The target was an insertion element IS402-like domain-containing protein from Pseudomonadota, possibly a single domain of it, with the sequence: MLTEAQWAVLAPLLEGCRPRGKTQPHDLKRTVDAILWRHWHDTNWRAVPDQYGPWWMAAQTFIRWSRLGVWEQLLARLESHFEEAGLPVPVIDHDEFAYGGARKKELQDSELQVRQIANMLLSVQQQAAVA

The starting binder was an antibody Fv: VH: QVQLVQSGAEVKKPGSSVKVSCKASGGTSDIVYIHWVRQAPGQGLEWMGGIETESGPIDYNQRFKGRVTITADESTSTAYMELSSLRSEDTAVYYCARIPLDDDDIYALVYWGQGTLVTVSS VL: DIVMTQTPLSLSVTPGQPASISCRSSQSLQMSASYAWLHWYLQKPGQSPQLLIYFDSNRASGVPDRFSGSGSGTDFTLKISRVEAEDVGVYYCMQQLKFPYTFGQGTKLEIK

Here is the predicted structure of the unmutated complex.
Amino acid sequence: MLTEAQWAVLAPLLEGCRPRGKTQPHDLKRTVDAILWRHWHDTNWRAVPDQYGPWWMAAQTFIRWSRLGVWEQLLARLESHFEEAGLPVPVIDHDEFAYGGARKKELQDSELQVRQIANMLLSVQQQAAVA
Amino acid sequence: QVQLVQSGAEVKKPGSSVKVSCKASGGTSDIVYIHWVRQAPGQGLEWMGGIETESGPIDYNQRFKGRVTITADESTSTAYMELSSLRSEDTAVYYCARIPLDDDDIYALVYWGQGTLVTVSS
Amino acid sequence: DIVMTQTPLSLSVTPGQPASISCRSSQSLQMSASYAWLHWYLQKPGQSPQLLIYFDSNRASGVPDRFSGSGSGTDFTLKISRVEAEDVGVYYCMQQLKFPYTFGQGTKLEIK
């Protein structure tokens, strides 16, 4: 899922906006990988492979970050990071992205934000490979 | 502060159904992960099932063999547990419980409702 | 189902003395990260369960430091270094690794 280069960009930005407690007992990258896997494959949460931990852990985290505006903040920070580095920010046409079934508006926005984050992280991998 | 407030005690006859409600209030009133746990008099805790609002029921404890239905109404911040075909052995206190939404590092059930006594007798 | 076995089922302790409660699971509760999906709850008389310890050894907010959890794999222990009167109740271990979530039978702690 995320390469070390992609995670190195994302992790500091995420730590600055997620609802951290006093203890860090879980593998944050593994949870983020699970969320990205589910959105990339457009599946239900129960289909997430066990190698990414319990599927409900990823689902809980995605929805928590949606309710708290974490995905929106993360996307904004990632966009600022690209701008400061002089990197192009890819744009996804949100009108062409289709969701199955009825979903709440806030969750639809979060799914689009996750997709854009993933798209920007693909750009990081490509640029690192050229250097 | 997050509070889970459950419906009042009920007395039911064998073969009937009961529907217990659990309303979230204060703090984040999100009911996205509500689990149900029961406790028969003088006995231990038994997990019944849970719900995730987007995907529906997460899972049910197969010991109840389809007698349990868990639902949620996000517009009222209320989760429900319905137990059908009641037996005297279903006499118990029924709890709803939820994880914290403001701490990524805790997945345990931290917020518990006050419990609902359901008595099944003829 | 993962079976959770607690010992002892009842414990009578003189105030100020230590107490120890064992919990054994039928399967390893260890995740590949350094976490065990094992929690401890206390149910005081007439109250709802309250979280005491999460992920084997982390004290929940407001829990005194005389409570500690330890263990790994299938064997876990809750210790109270000095039992106080407010510690009376039933202690449960719980696994959260796999559905159905399961609890131990409970350990009733009483003051001698």

The site combined a target loop running from Arg18 to Asp27 with a helix bearing Trp56, Gln60, Ile63, Arg64 and Arg67, and with Lys104 and Leu107 at one edge. Binder residues are labelled heavy or light, and all others belong to the target; numbering is sequential along each chain. All structures and effects described here were predicted by a model, and none was checked by experiment.

The first trial swapped heavy Tyr33 to Ser in CDR-H1, where the tyrosine lay against Ala59 and Gln60 and hydrogen-bonded to the Gln60 backbone. Predicted affinity decreased, and the starting design remained the current lead. The variant could not be placed reliably, but serine was probably too short to reach the helix.

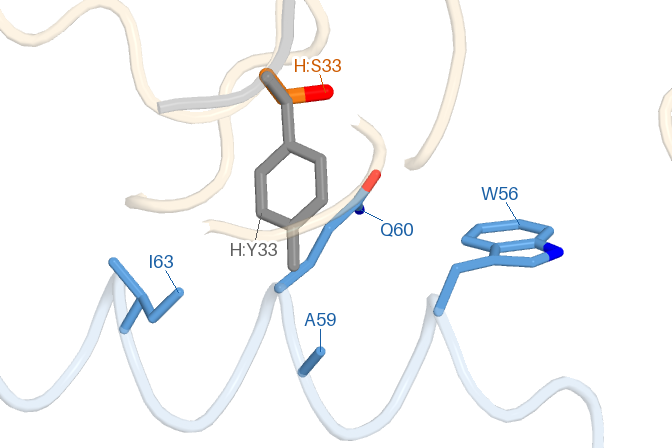
Heavy Tyr33 to Ser, laid onto the earlier pose near Ala59, Gln60 and Ile63, with the old side chain gray, the new one orange and target residues blue. Throughout, dashed lines are the polar contacts of just the one model drawn; the discussion ignores those that don't recur across predictions.

The second trial changed heavy Glu54 to Gln in CDR-H2. The glutamate formed a salt bridge with Arg38 and touched Leu107, close to the like-charged Glu111. The modelled interaction got weaker, and no dependable pose emerged. Glutamine retains the shape but lacks the charge, which may matter for a side chain of this size near basic residues.

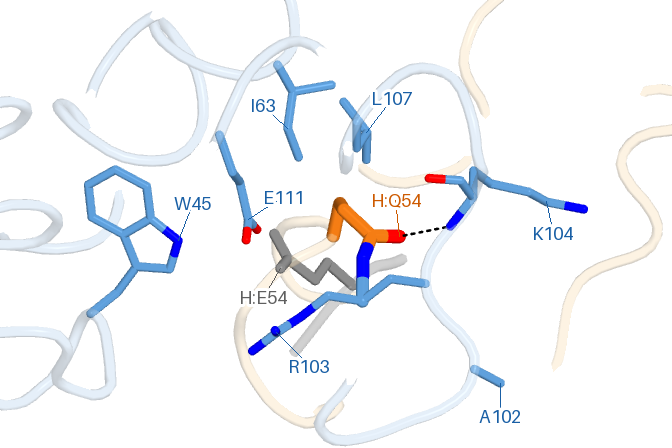
Heavy Glu54 to Gln, with Lys104, Leu107 and Glu111.

The third trial combined heavy Ile99 to Met and heavy Asp104 to Tyr in CDR-H3. The isoleucine rested on Gln60, while the aspartate formed salt bridges with Arg18 and Arg64 and hydrogen bonds with Trp65 and the Pro19 backbone. The predicted effect was strongly negative, and the binding geometry was uncertain. Putting a bulky neutral ring between the arginines was a plausible cause, although neither swap was tested alone.

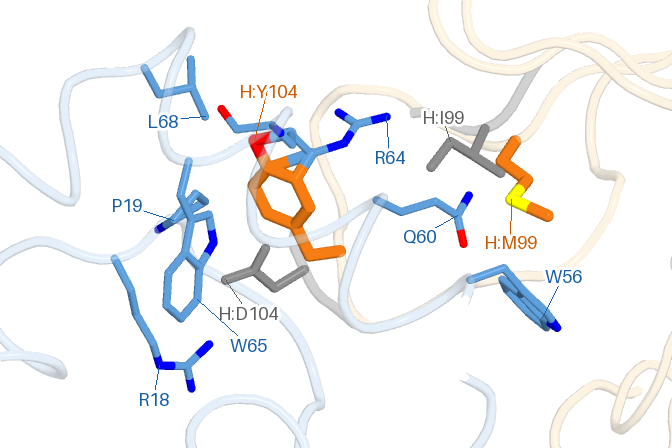
Heavy Asp104 to Tyr and heavy Ile99 to Met, with Arg18, Gln60, Arg64 and Trp65.

In the fourth trial, heavy Glu54 to Tyr replaced the partner of Arg38, and light Tyr101 to Trp enlarged a CDR-L3 residue that only grazed Trp56. Predicted affinity increased, and this variant became the current lead. Heavy Tyr54 lay against Ile63, Arg67, Arg103 and Leu107 and hydrogen-bonded to Arg67, while light Trp101 settled onto Trp56. Added aromatic contact at either position may have outweighed a lost salt bridge between heavy Glu74 and Lys104.

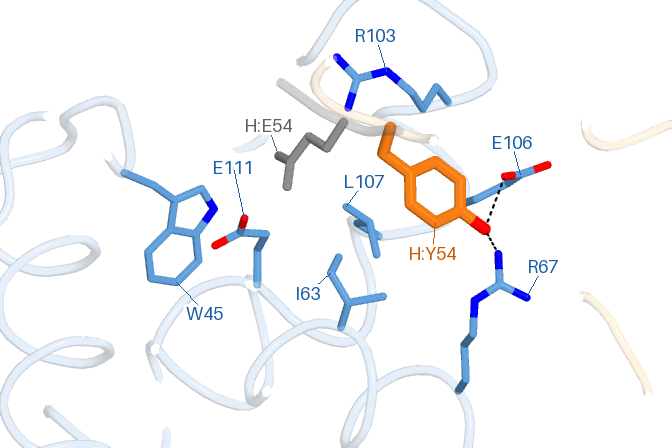
Heavy Glu54 to Tyr, with Ile63, Arg67, Arg103 and Leu107.

The fifth trial swapped heavy Leu101 to Asp, heavy Asp104 to Leu, heavy Tyr107 to Ile and light Tyr35 to Phe. The leucine backbone bonded to Arg64, and the aspartate bridged Arg18 and Arg64. Both tyrosines touched His26, and the heavy one also met Trp56 and Met57 and hydrogen-bonded to Thr61. The modelled interaction became much weaker. Heavy Leu104, heavy Ile107 and light Phe35 kept much of the packing, but the replaced residues' salt bridges and hydrogen bonds were gone, suggesting that nonpolar contact could not stand in for them.

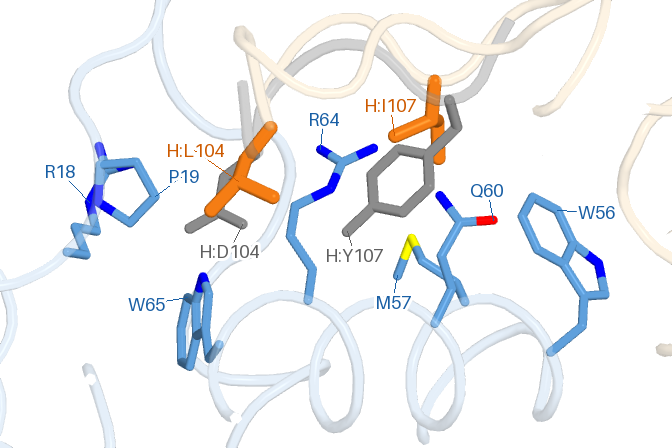
Heavy Asp104 to Leu and heavy Tyr107 to Ile, with Arg18, Trp56, Met57 and Arg64.

The sixth trial paired heavy Asp105 to His with heavy Tyr107 to Asn. The aspartate engaged Arg18 and the Gly21 backbone, and the tyrosine covered His26, Trp56 and Met57. Predicted affinity fell. The histidine lay along Thr23 to His26, and the asparagine hydrogen-bonded to Gln60 and Arg64. These gains apparently did not repay the loss of the ring and of the backbone bond between heavy Asp104 and Pro19.

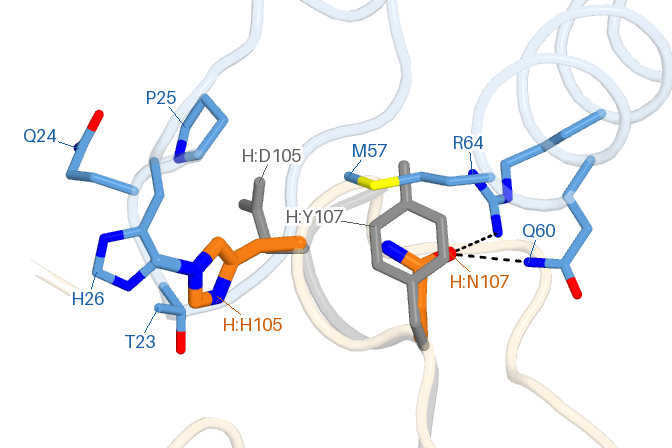
Heavy Asp105 to His and heavy Tyr107 to Asn, with Thr23, His26, Gln60 and Arg64.

The seventh trial changed light Leu97 to Thr, at a CDR-L3 position in marginal contact with Pro54. The predicted effect was large and negative, with no trustworthy pose. So slight a contact did not explain the result; the leucine may have supported the shape of its own loop.

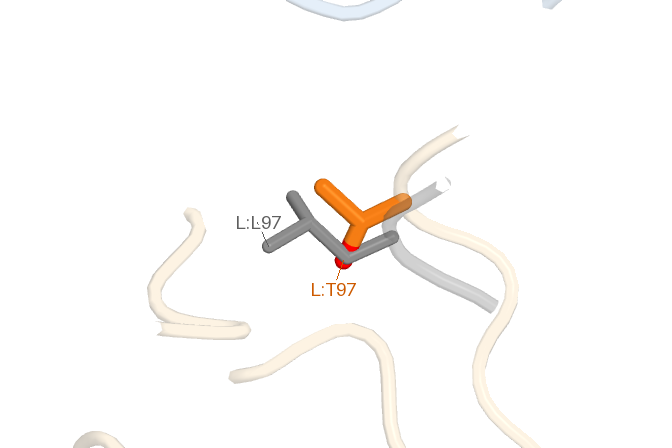
Light Leu97 to Thr, with no target residue near enough to be drawn.

The eighth trial returned heavy Tyr54 to Glu and swapped heavy Leu101 to Met. The tyrosine spanned Ile63, Arg67, Arg103 and Leu107, and the leucine held Arg64 through its backbone. Predicted affinity was essentially unchanged, so the current lead was retained. The glutamate touched Leu107 and bonded to the Lys104 backbone, while the methionine leaned on Arg64. This hinted that light Trp101 accounted for much of the earlier gain, though the methionine could have masked a loss.

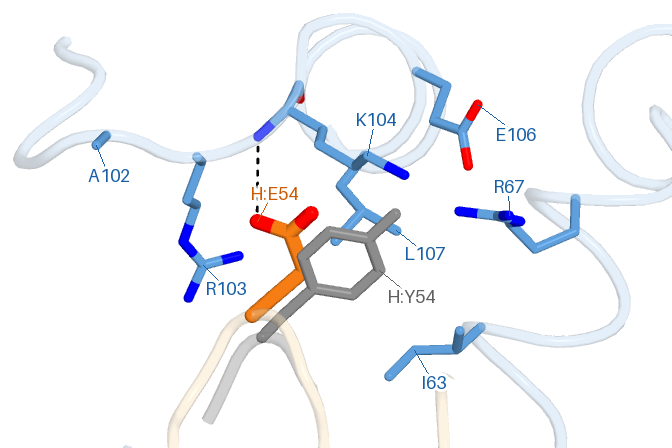
Heavy Tyr54 to Glu, with Arg67, Lys104 and Leu107.

The ninth trial brought together heavy Tyr54 to Trp, heavy Asp104 to Asn, heavy Asp105 to Glu and light Phe99 to Tyr. Beforehand, the tyrosine bonded to Arg67, both aspartates paired with Arg18, and the phenylalanine rested on Trp55 and Trp56. Predicted affinity decreased sharply. The binder adopted a different pose, in which the new aromatics hardly met the target, heavy Asn104 bonded to Thr23 and Arg64, and heavy Glu105 bonded to His26. Losing both the Arg18 pairing and the aromatic packing probably contributed.

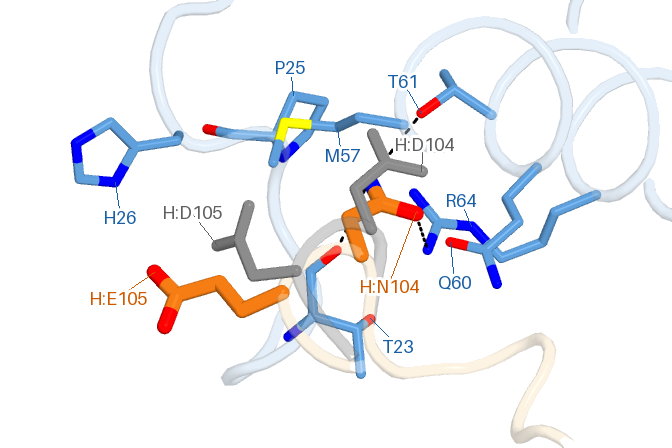
Heavy Asp104 to Asn and heavy Asp105 to Glu, with the old binder laid onto the new pose near Thr23, His26 and Arg64.

The tenth trial comprised heavy Pro57 to Trp, heavy Asp105 to Leu, heavy Tyr107 to Asn and light Tyr35 to Gln. The proline backbone bonded to Arg46, the aspartate paired with Arg18, and both tyrosines contacted His26. The modelled interaction got far weaker. Without a reliable structure the cause could not be assigned, although every variant lacking heavy Tyr107 had so far fared poorly.

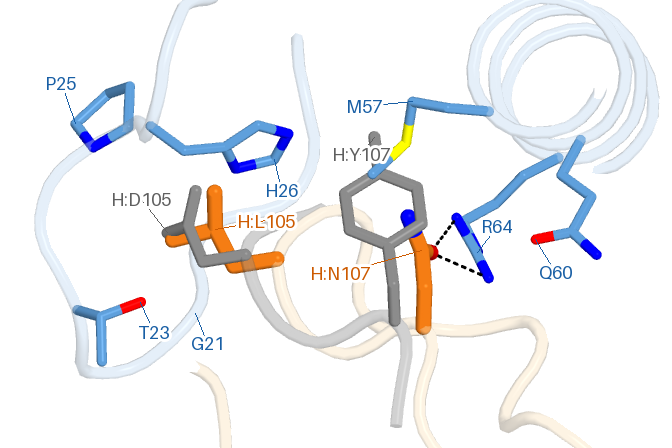
Heavy Asp105 to Leu and heavy Tyr107 to Asn, with Gly21, Thr23, His26 and Met57.

In the eleventh trial, heavy Tyr54 to Glu removed the ring beside Ile63 and Arg67, and heavy Asp104 to Glu lengthened the acid between Arg18 and Arg64. The predicted effect was negative. Heavy Glu54 paired with Arg67, and heavy Glu104 kept Arg64 and Trp65, but neither it nor heavy Asp105 still bridged to Arg18. Because heavy Glu54 had been tolerated in the eighth trial, the extra length at heavy 104 was the likelier cause.

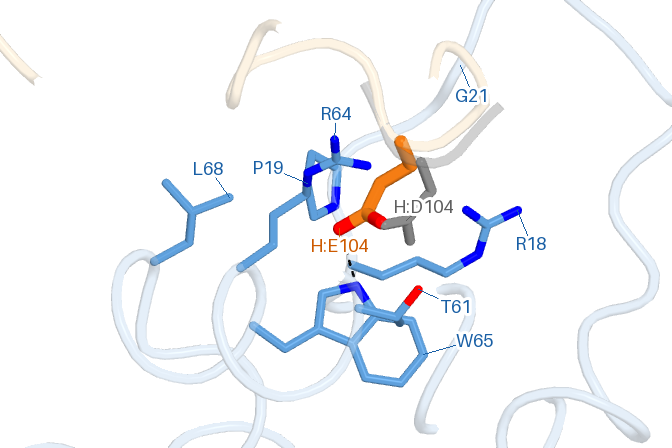
Heavy Asp104 to Glu, with Arg18, Pro19, Arg64 and Trp65.

The twelfth trial swapped only heavy Asp105 to Gln, replacing a residue that engaged Arg18 and the Gly21 backbone. The modelled interaction got stronger, and the swap was carried into the current lead. The glutamine lay on Thr23 and Pro25 and hydrogen-bonded to the His26 backbone. Heavy Asp104 gained packing against Arg18 but lost its salt bridge to Arg64. A longer neutral amide seemed to fit the target loop better than a second acid sharing Arg18.

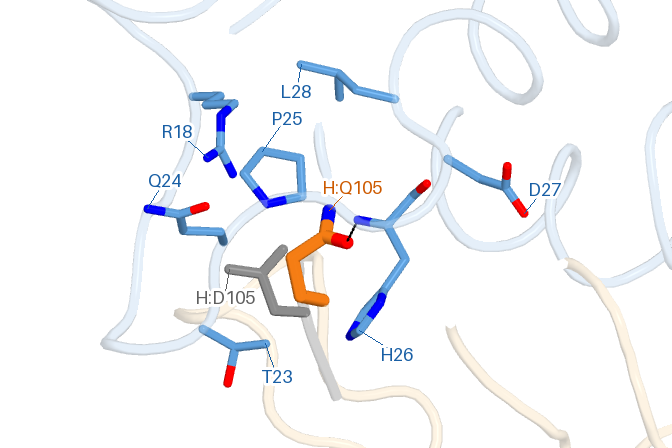
Heavy Asp105 to Gln, with Arg18, Thr23, Pro25 and His26.

The thirteenth trial changed heavy Tyr33 to His, heavy Tyr54 to Glu, light Tyr35 to Asn and light Trp37 to Phe. The heavy tyrosines bonded to Gln60 and Arg67 respectively, light Tyr35 in CDR-L1 engaged His26 and Asp27, and the framework tryptophan covered Pro54, Trp56 and Met57. Predicted affinity rose, and all four swaps entered the current lead. Heavy His33 stayed against Gln60 and Ile63, and heavy Glu54 formed a salt bridge with Lys104. Light Phe37 added His26 to the tryptophan's contacts, light Asn35 made a backbone hydrogen bond with His26, and light Ser32 reached Asp27. Smaller side chains may have let CDR-L1 fit more closely, but no single swap could be credited.

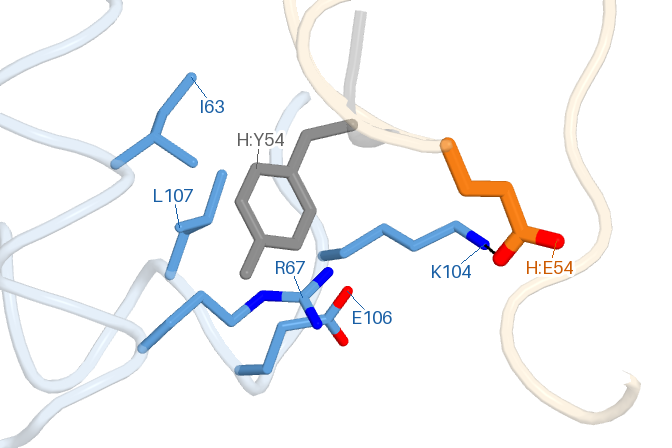
Heavy Tyr54 to Glu, with Ile63, Arg67, Lys104 and Glu106.

The fourteenth trial combined heavy Asp104 to Val, heavy Gln105 to Met, light Phe55 to Gln and light Gln96 to Tyr. The aspartate held Arg18, Pro19 and Trp65, heavy Gln105 and light Phe55 both met His26, and light Gln96 touched Trp56. The predicted effect was strongly negative, and the swaps were discarded. The pose shifted, the valine touched only Arg64, light Gln55 made no lasting contact, and CDR-H3 lost backbone hydrogen bonds to Arg64. Removing its polar anchors may have dislodged that loop.

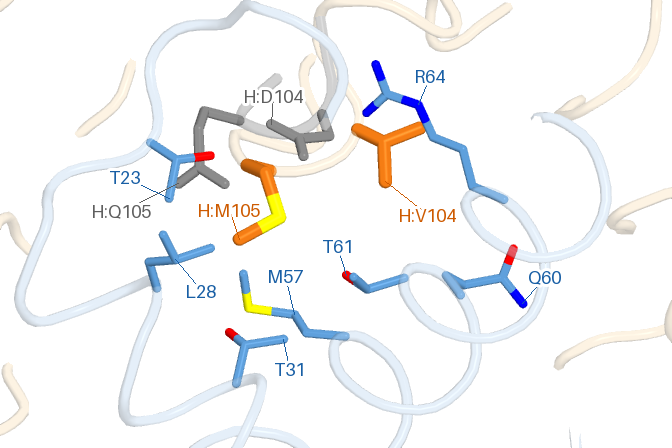
Heavy Gln105 to Met and heavy Asp104 to Val, with Thr23, Thr31 and Arg64.

The best design overall came from the thirteenth trial and had a far higher predicted affinity than the start. It carried heavy His33 and Gln105 and light Asn35, Phe37 and Trp101, with heavy 54 back at glutamate: VH: QVQLVQSGAEVKKPGSSVKVSCKASGGTSDIVHIHWVRQAPGQGLEWMGGIETESGPIDYNQRFKGRVTITADESTSTAYMELSSLRSEDTAVYYCARIPLDDDQIYALVYWGQGTLVTVSS VL: DIVMTQTPLSLSVTPGQPASISCRSSQSLQMSASNAFLHWYLQKPGQSPQLLIYFDSNRASGVPDRFSGSGSGTDFTLKISRVEAEDVGVYYCMQQLKFPWTFGQGTKLEIK

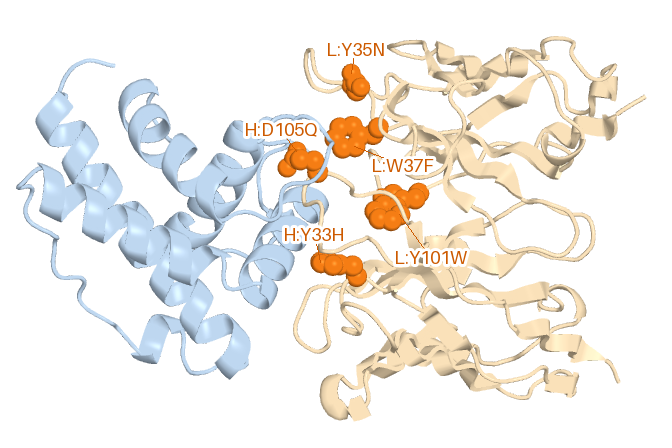
The whole final complex, with the target pale blue, the binder pale orange and side chains that differ from the start as orange spheres.

Taken together, the predictions favored a CDR-H3 with a short acid at heavy 104 for Arg18 and Trp65, a neutral glutamine at heavy 105 along Thr23 to His26, a tyrosine at heavy 107 over Trp56 and Met57, and backbone groups placed to meet Arg64. They also favored aromatics around Trp56 at light 37, 99 and 101, a compact polar residue at light 35, and a ring at heavy 33 against Gln60. Heavy 54 accommodated glutamate or tyrosine. The clearest substitutions to avoid were serine at heavy 33, glutamine at heavy 54 and threonine at light 97, each of which lowered predicted affinity alone. Replacing heavy Asp104 or heavy Tyr107 was also consistently disfavored, although that evidence came only from combined swaps.